# A helical minibinder against a DUF86 protein

A phenylalanine stood out on the surface of the target, a DUF86 domain-containing protein from Thermoplasmata, where the first helix of a 71-residue minibinder lay across its ring. All structures and outcomes here were computed, with each mutation's effect inferred from a prediction of the complex rather than measured.

Target sequence: MVPGVLKTLQLTVHEREWMEGIVLSAAYLEAYALGKLKDFFMVAGRKPFDEELEKLNFNQITVMMLALNLIDERTCREMQKVKKTRNRLIRHRVLIPKLHQRKCLHLIEDTIHILERWGAA

Starting binder: MTEEEKKIIVLFKIVKEFNEKFDVSPEKFADFIRGLLQLPLDGLREVLDALLNNDEMTADEHSEMVKRLAQ

Modelled complex:
Amino acid sequence: MVPGVLKTLQLTVHEREWMEGIVLSAAYLEAYALGKLKDFFMVAGRKPFDEELEKLNFNQITVMMLALNLIDERTCREMQKVKKTRNRLIRHRVLIPKLHQRKCLHLIEDTIHILERWGAA
Amino acid sequence: MTEEEKKIIVLFKIVKEFNEKFDVSPEKFADFIRGLLQLPLDGLREVLDALLNNDEMTADEHSEMVKRLAQ
């Protein structure tokens, strides 16, 4: 049985796998937000904009979600923090791992709450 | 493709080309996009013309988007 996205993120928090947790958080937020955009732009059971929507990056998806009132400004800022932290972790070696670990674990927990509100399993 | 679908495609291109290109917050850019969503096609055309006239859109970008609105 493959665990759902919520259980997967919860496991990264419990096992303190903060780098994997941040990478997965950004990926799950992007995928679920994109899914909500595709549903929003569905026309009579068709999804005519899926190809164009799939070309949007994380920031562009987030701005569209905010423009459509699918997220509030606080959620927008939380999503952008996750994306920025993922990018920082990819580009940099961590010199103070414990400080980054606590920040990352909080961001993963915030992501869990966002995905719960979006109906993820 | 309907006129509304053409408008939505052009809107996505504006988001792709101009997100982070203006010196404005994500919230202000979202307000701009929200406004575009409510415009008819000729209103969106006026915005494209204004972006060109203010040198915020190149002539090539403008021509491509105008073509998509006309098709």

That phenylalanine, target F49, formed a hydrophobic patch with F41 and L53. Binder helix 1 ran from this patch toward target Q60, while helix 2 covered target V63, L66 and A67. Each mutant was made from, and compared with, the best design so far, called the template. Mutations were always in the binder.

## Helix 2 and its neighbours on helix 1

The first mutant combined A30->N and R34->H. Binder A30 had rested on target L66 and A67, while R34 had touched A67 and hydrogen-bonded to the backbone of both. When it came to this pair, predicted binding got much worse. The model could not place the binder reliably. Asparagine may have crowded a tight spot, or histidine may have fallen short of the backbone.

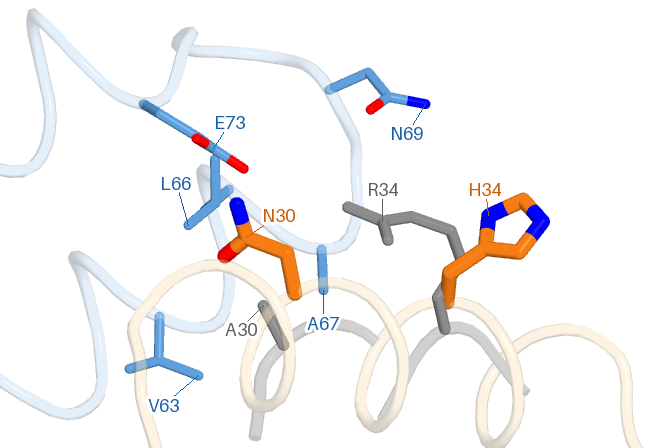
R34->H and A30->N laid onto the earlier pose near target L66 and A67, with old side chains gray, new ones orange and target residues blue. In every panel, a dashed line is a polar contact in that particular model; some don't hold up in repeat predictions, and the text doesn't count them.

Next came K16->M, at a lysine that lay against target K55 and L56 and made a backbone hydrogen bond with Q60. It hurt predicted binding. Methionine kept those contacts, so the local chemistry did not explain the decline. Elsewhere, binder E5 left target F49, binder L11 left target M64, and binder E20 lost its hydrogen bond to target N59.

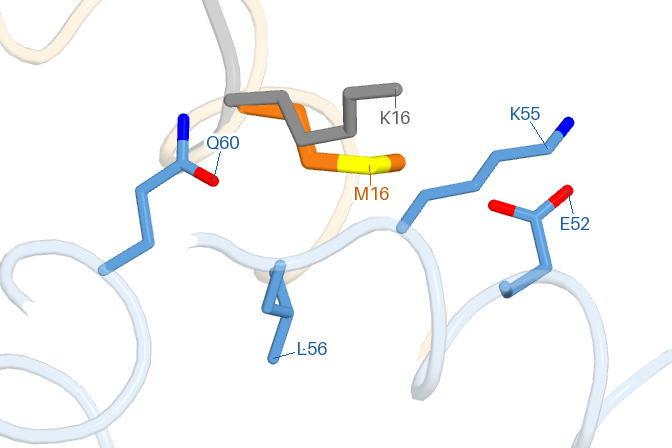
K16->M beside target K55, L56 and Q60.

Another mutant paired K16->R, at the same lysine, with E27->D, at a glutamate that sat against target E73 and formed a salt bridge with target R77. Edited this way, the binder was predicted to bind about as strongly. R16 gained a salt bridge to target E52 but also approached the positive K55. The shorter D27 lost R77 and remained near the negative E73. Gains and losses may have cancelled.

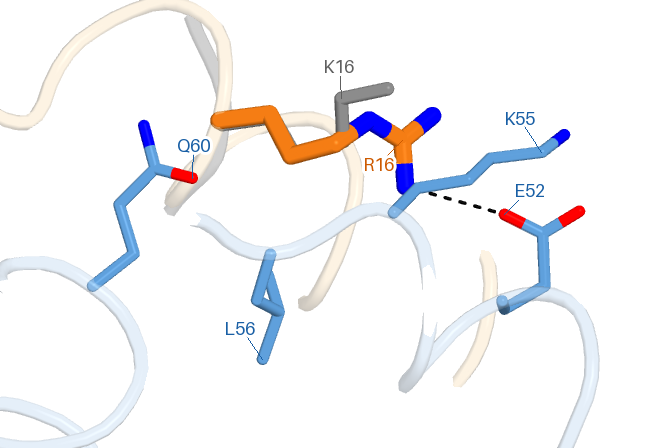
K16->R among target E52, K55, L56 and Q60.

L11->Y and E27->R replaced a leucine touching target M64 and the glutamate between target E73 and R77. With these two, modelled binding became far weaker, and no dependable pose emerged. Tyrosine could have been too bulky, or arginine could have been repelled by R77, but the mutant did not separate these possibilities.

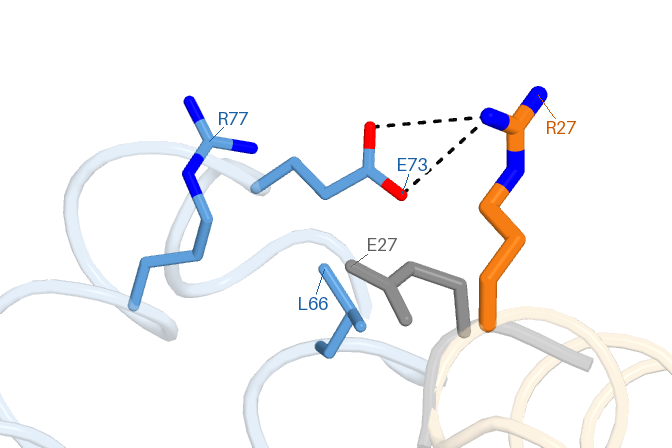
E27->R near target L66, E73 and R77.

Consider I8->V with R34->I. Binder I8 had leaned on target F41 and F49, and R34 had bonded to the target backbone. The combination badly hurt predicted binding and left the binder's position uncertain. Valine offers less hydrophobic surface, and an isoleucine side chain cannot form hydrogen bonds, so either could have contributed. The starting design remained the template.

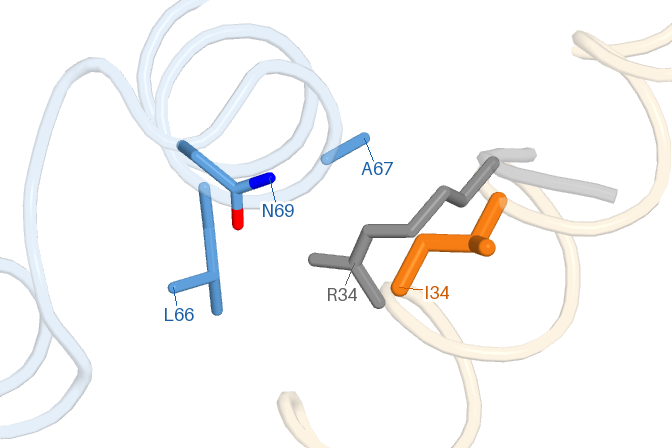
R34->I laid onto the earlier pose beside target L66, A67 and N69.

## The middle of helix 1, and helix 3

F12->I and N19->D altered a phenylalanine set among target F41, F49, E52 and L53, and an asparagine touching target Q60. With both mutations, the binder was expected to bind more strongly. I12 gave up F41 but reached L56, and D19 accepted a hydrogen bond from Q60. Binder K13 also found a salt bridge to target E52, though close to K55, while the L11 and E20 contacts disappeared. A better aliphatic fit or the new polar bonds might have been responsible. Both mutations entered the template.

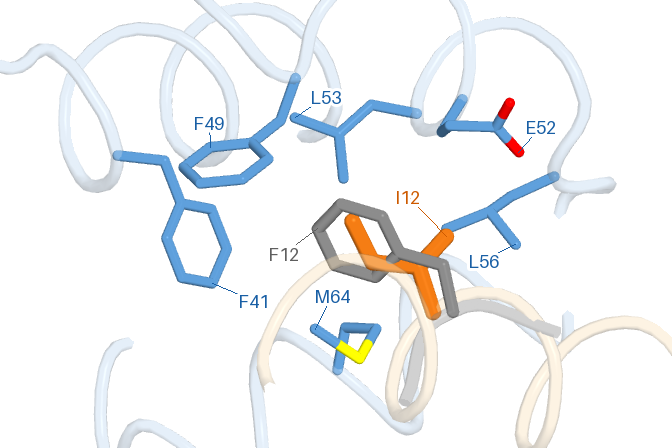
F12->I among target F41, F49, E52, L53, L56 and M64.

K16->M was then made on this template, where the lysine touched target K55 and kept its backbone bond with Q60. This time, predicted binding stayed about where it was. Methionine added contact with target L56, while binder I12 slipped off target F49. The effect of this mutation apparently depended on the surrounding sequence, and lysine was retained.

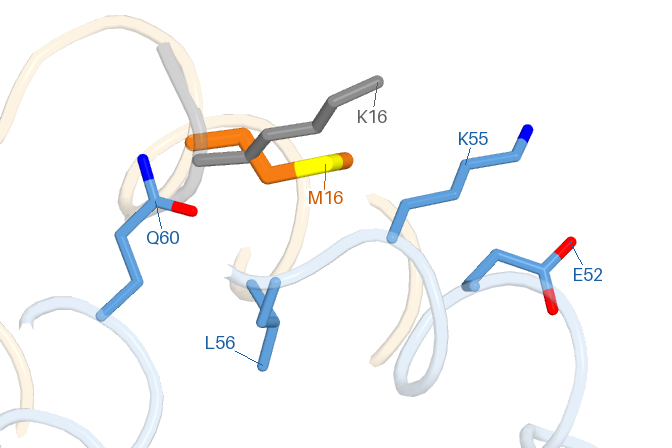
K16->M near target E52, K55, L56 and Q60.

Now take D49->S, on binder helix 3, where the aspartate had no lasting contact with the target. It helped predicted binding greatly. Serine made no steady contact either, but the interface shifted. Binder I33 now reached target V63 and M64, while binder I12 left target F49 and binder K13 lost its salt bridge. Removing the charge may have let the helices settle differently, although the contacts did not establish a cause. S49 was carried forward.

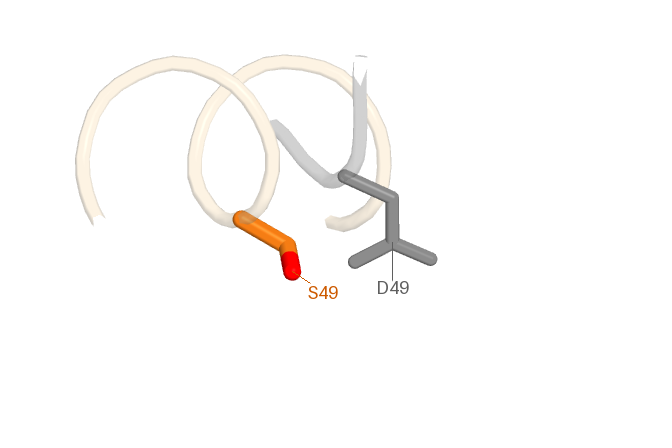
D49->S, with the old binder laid onto the new pose and no target residue close enough to be drawn.

## The backbone at target A67 and the patch around target F49

R34->D, on its own, removed the arginine bonded to the backbone of target L66 and A67. So edited, the binder was predicted to bind less strongly. Aspartate only grazed A67 and made neither hydrogen bond. Arginine is a long donor suited to backbone carbonyls, whereas aspartate is a short acceptor. Lost reach and hydrogen bonding would also fit the earlier histidine and isoleucine mutants.

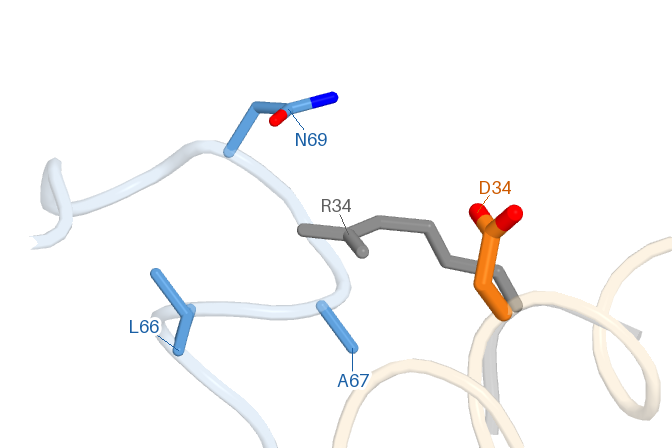
R34->D beside target L66, A67 and N69.

I8->F enlarged the side chain resting on target F41 and F49. Here, computed binding stayed roughly level. The ring kept F41 and traded F49 for target E52 and L53. The patch seemed able to accommodate either hydrophobic shape, and the template kept isoleucine.

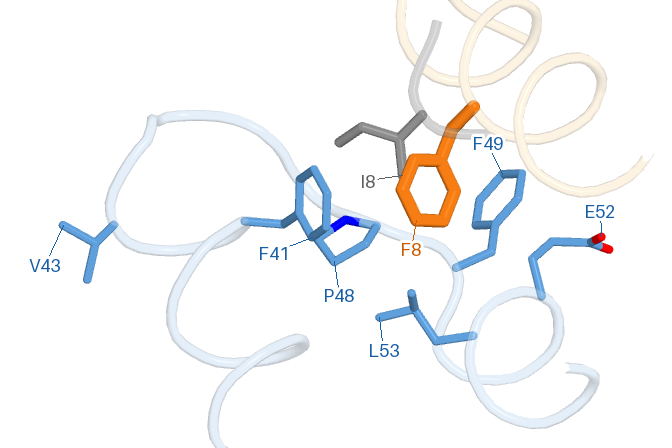
I8->F beside target F41, F49, E52 and L53.

I12->V trimmed a carbon from the residue touching target E52, L53 and L56. It did not appreciably change predicted binding. Valine lost L53 but kept the other two. Binder V15 took over from K16 against target L56, and K16 hydrogen-bonded to target Q60. These adjustments may have compensated for the smaller side chain, which was not adopted.

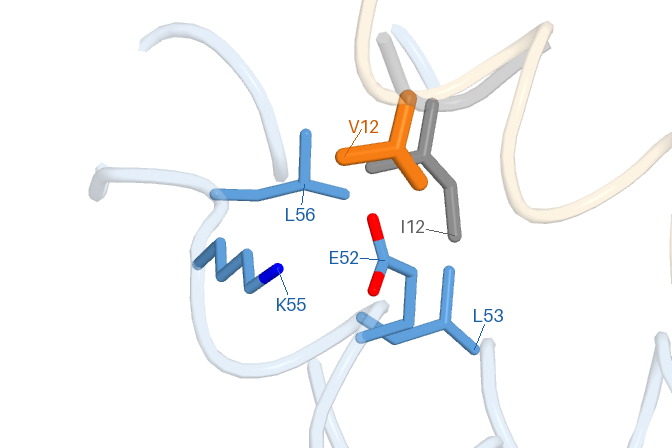
I12->V near target E52, L53, K55 and L56.

E5->Q came together with L37->D. Binder E5 had formed a salt bridge with target R46 and touched F49, and binder L37 had lain against target L68. With this pair, the binder was expected to bind more weakly. Q5 kept F49 without the salt bridge, D37 scarcely reached L68, and binder K16 left target L56. Either the lost charge pair or the lost hydrophobic contact could have mattered.

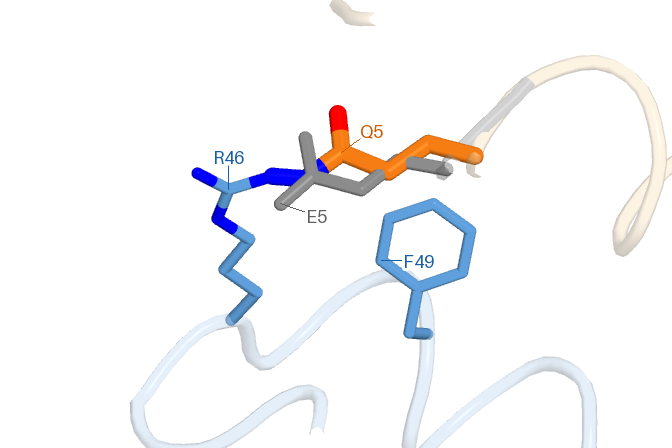
E5->Q beside target R46 and F49.

E5->F and F29->M changed that same glutamate and a phenylalanine resting on target V63. When it came to these mutations, predicted binding got worse. F5 touched target F49 but could not pair with R46. M29 still met V63, and binder L11 regained target M64. The missing salt bridge or the loss of a rigid ring at position 29 might have been the cost.

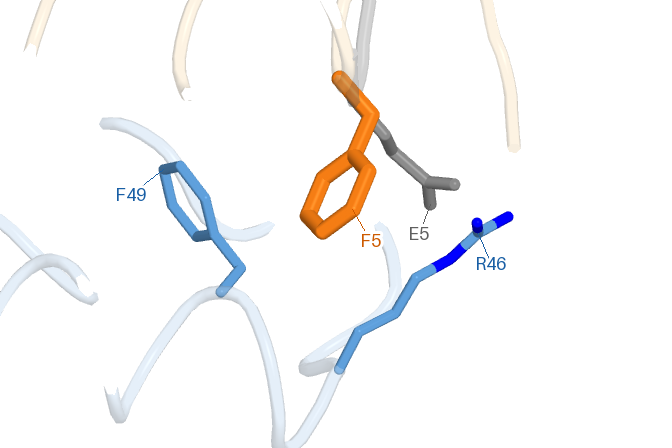
E5->F beside target R46 and F49.

Consider next I12->D, again at the isoleucine against target E52, L53 and L56. It severely hurt modelled binding. Aspartate lost L53 and put a negative charge beside E52. Valine had also lost L53 without harm, so the likelier problem was the charge, repelled by E52 and poorly solvated next to L56.

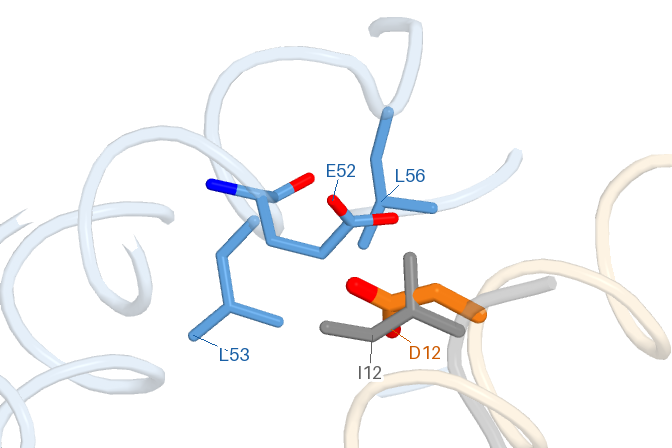
I12->D near target E52, L53 and L56.

## The ends of helix 2 and the start of helix 1

P26->D replaced a proline that only brushed target V63, L66, C76 and Q80. After this mutation, the binder was predicted to bind about as strongly as before. Aspartate settled against V63 and C76 and hydrogen-bonded to Q80. The cost of partly burying a carboxylate may have offset the new bond, and proline stayed.

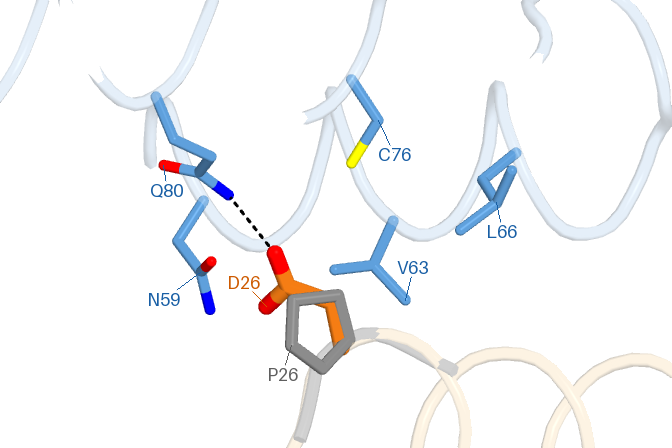
P26->D near target V63, L66, C76 and Q80.

A30->G and L37->N removed the methyl group on target L66 and A67 and the leucine on target L68. With both changed, predicted binding got far worse. G30 and N37 barely met the target, and binder R34 lost both backbone hydrogen bonds despite being unmutated. Helix 2 seemed to have loosened, perhaps through lost hydrophobic contact or the flexibility of glycine.

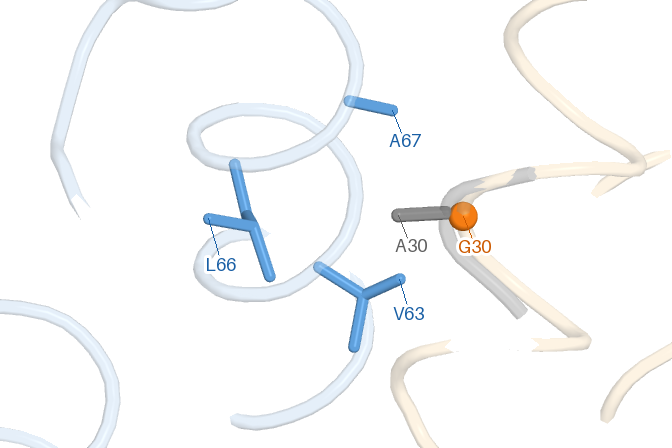
A30->G beside target V63, L66 and A67.

E5->Q was also made alone, at the glutamate that paired with target R46 and touched F49. It left predicted binding essentially unchanged. Glutamine lost both contacts and merely grazed target A44, and binder K16 again left target L56. The salt bridge therefore appeared dispensable, which pointed to L37->D as the likelier cause when the two were combined. It also made that bridge alone an unlikely explanation for the E5->F and F29->M result.

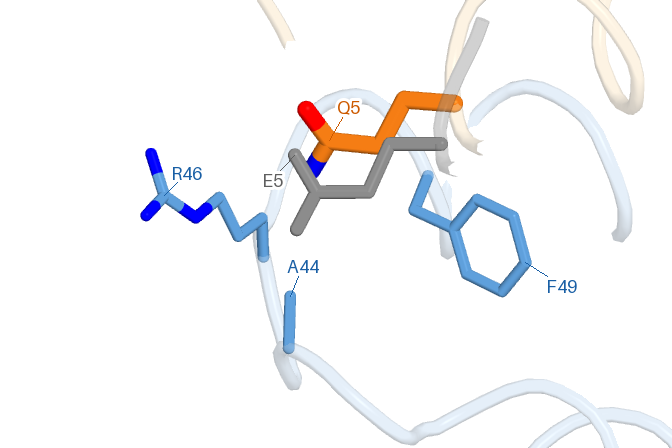
E5->Q near target A44, R46 and F49.

## The whole interface

The best design carried F12->I, N19->D and D49->S. It had a confidently modelled interface and was predicted to bind far better than the starting design.

Final binder: MTEEEKKIIVLIKIVKEFDEKFDVSPEKFADFIRGLLQLPLDGLREVLSALLNNDEMTADEHSEMVKRLAQ

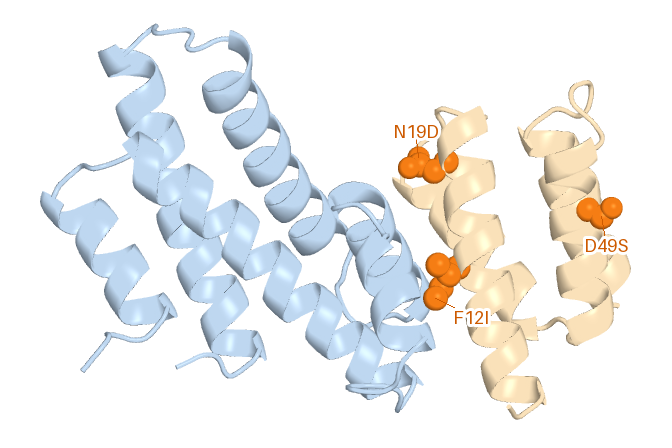
The final complex, with the target pale blue, the binder pale orange and the side chains that differ from the start as orange spheres.

On helix 1, the predictions favored hydrophobic side chains facing target F41, F49, L53 and L56. Binder position 8 accepted isoleucine or phenylalanine. Position 12 accepted isoleucine or valine, but a negative charge there, beside target E52, was strongly disfavored. Aspartate at position 19 appeared to suit target Q60, although it was never tested apart from I12.

On helix 2, the clearest preference was for arginine at position 34, reaching the backbone of target L66 and A67. The predictions also favored keeping a small A30 and hydrophobic F29, I33 and L37 against the target surface from V63 to L68. Polar replacements at 30 or 37 and glycine at 30 looked best avoided, though that evidence came from double mutants.

Extra polar bonds at the rim, from binder positions 16 and 26, brought no predicted gain. Away from the interface, the predictions strongly favored serine over aspartate at binder position 49, so this target also appeared sensitive to how the binder's helices were held in place.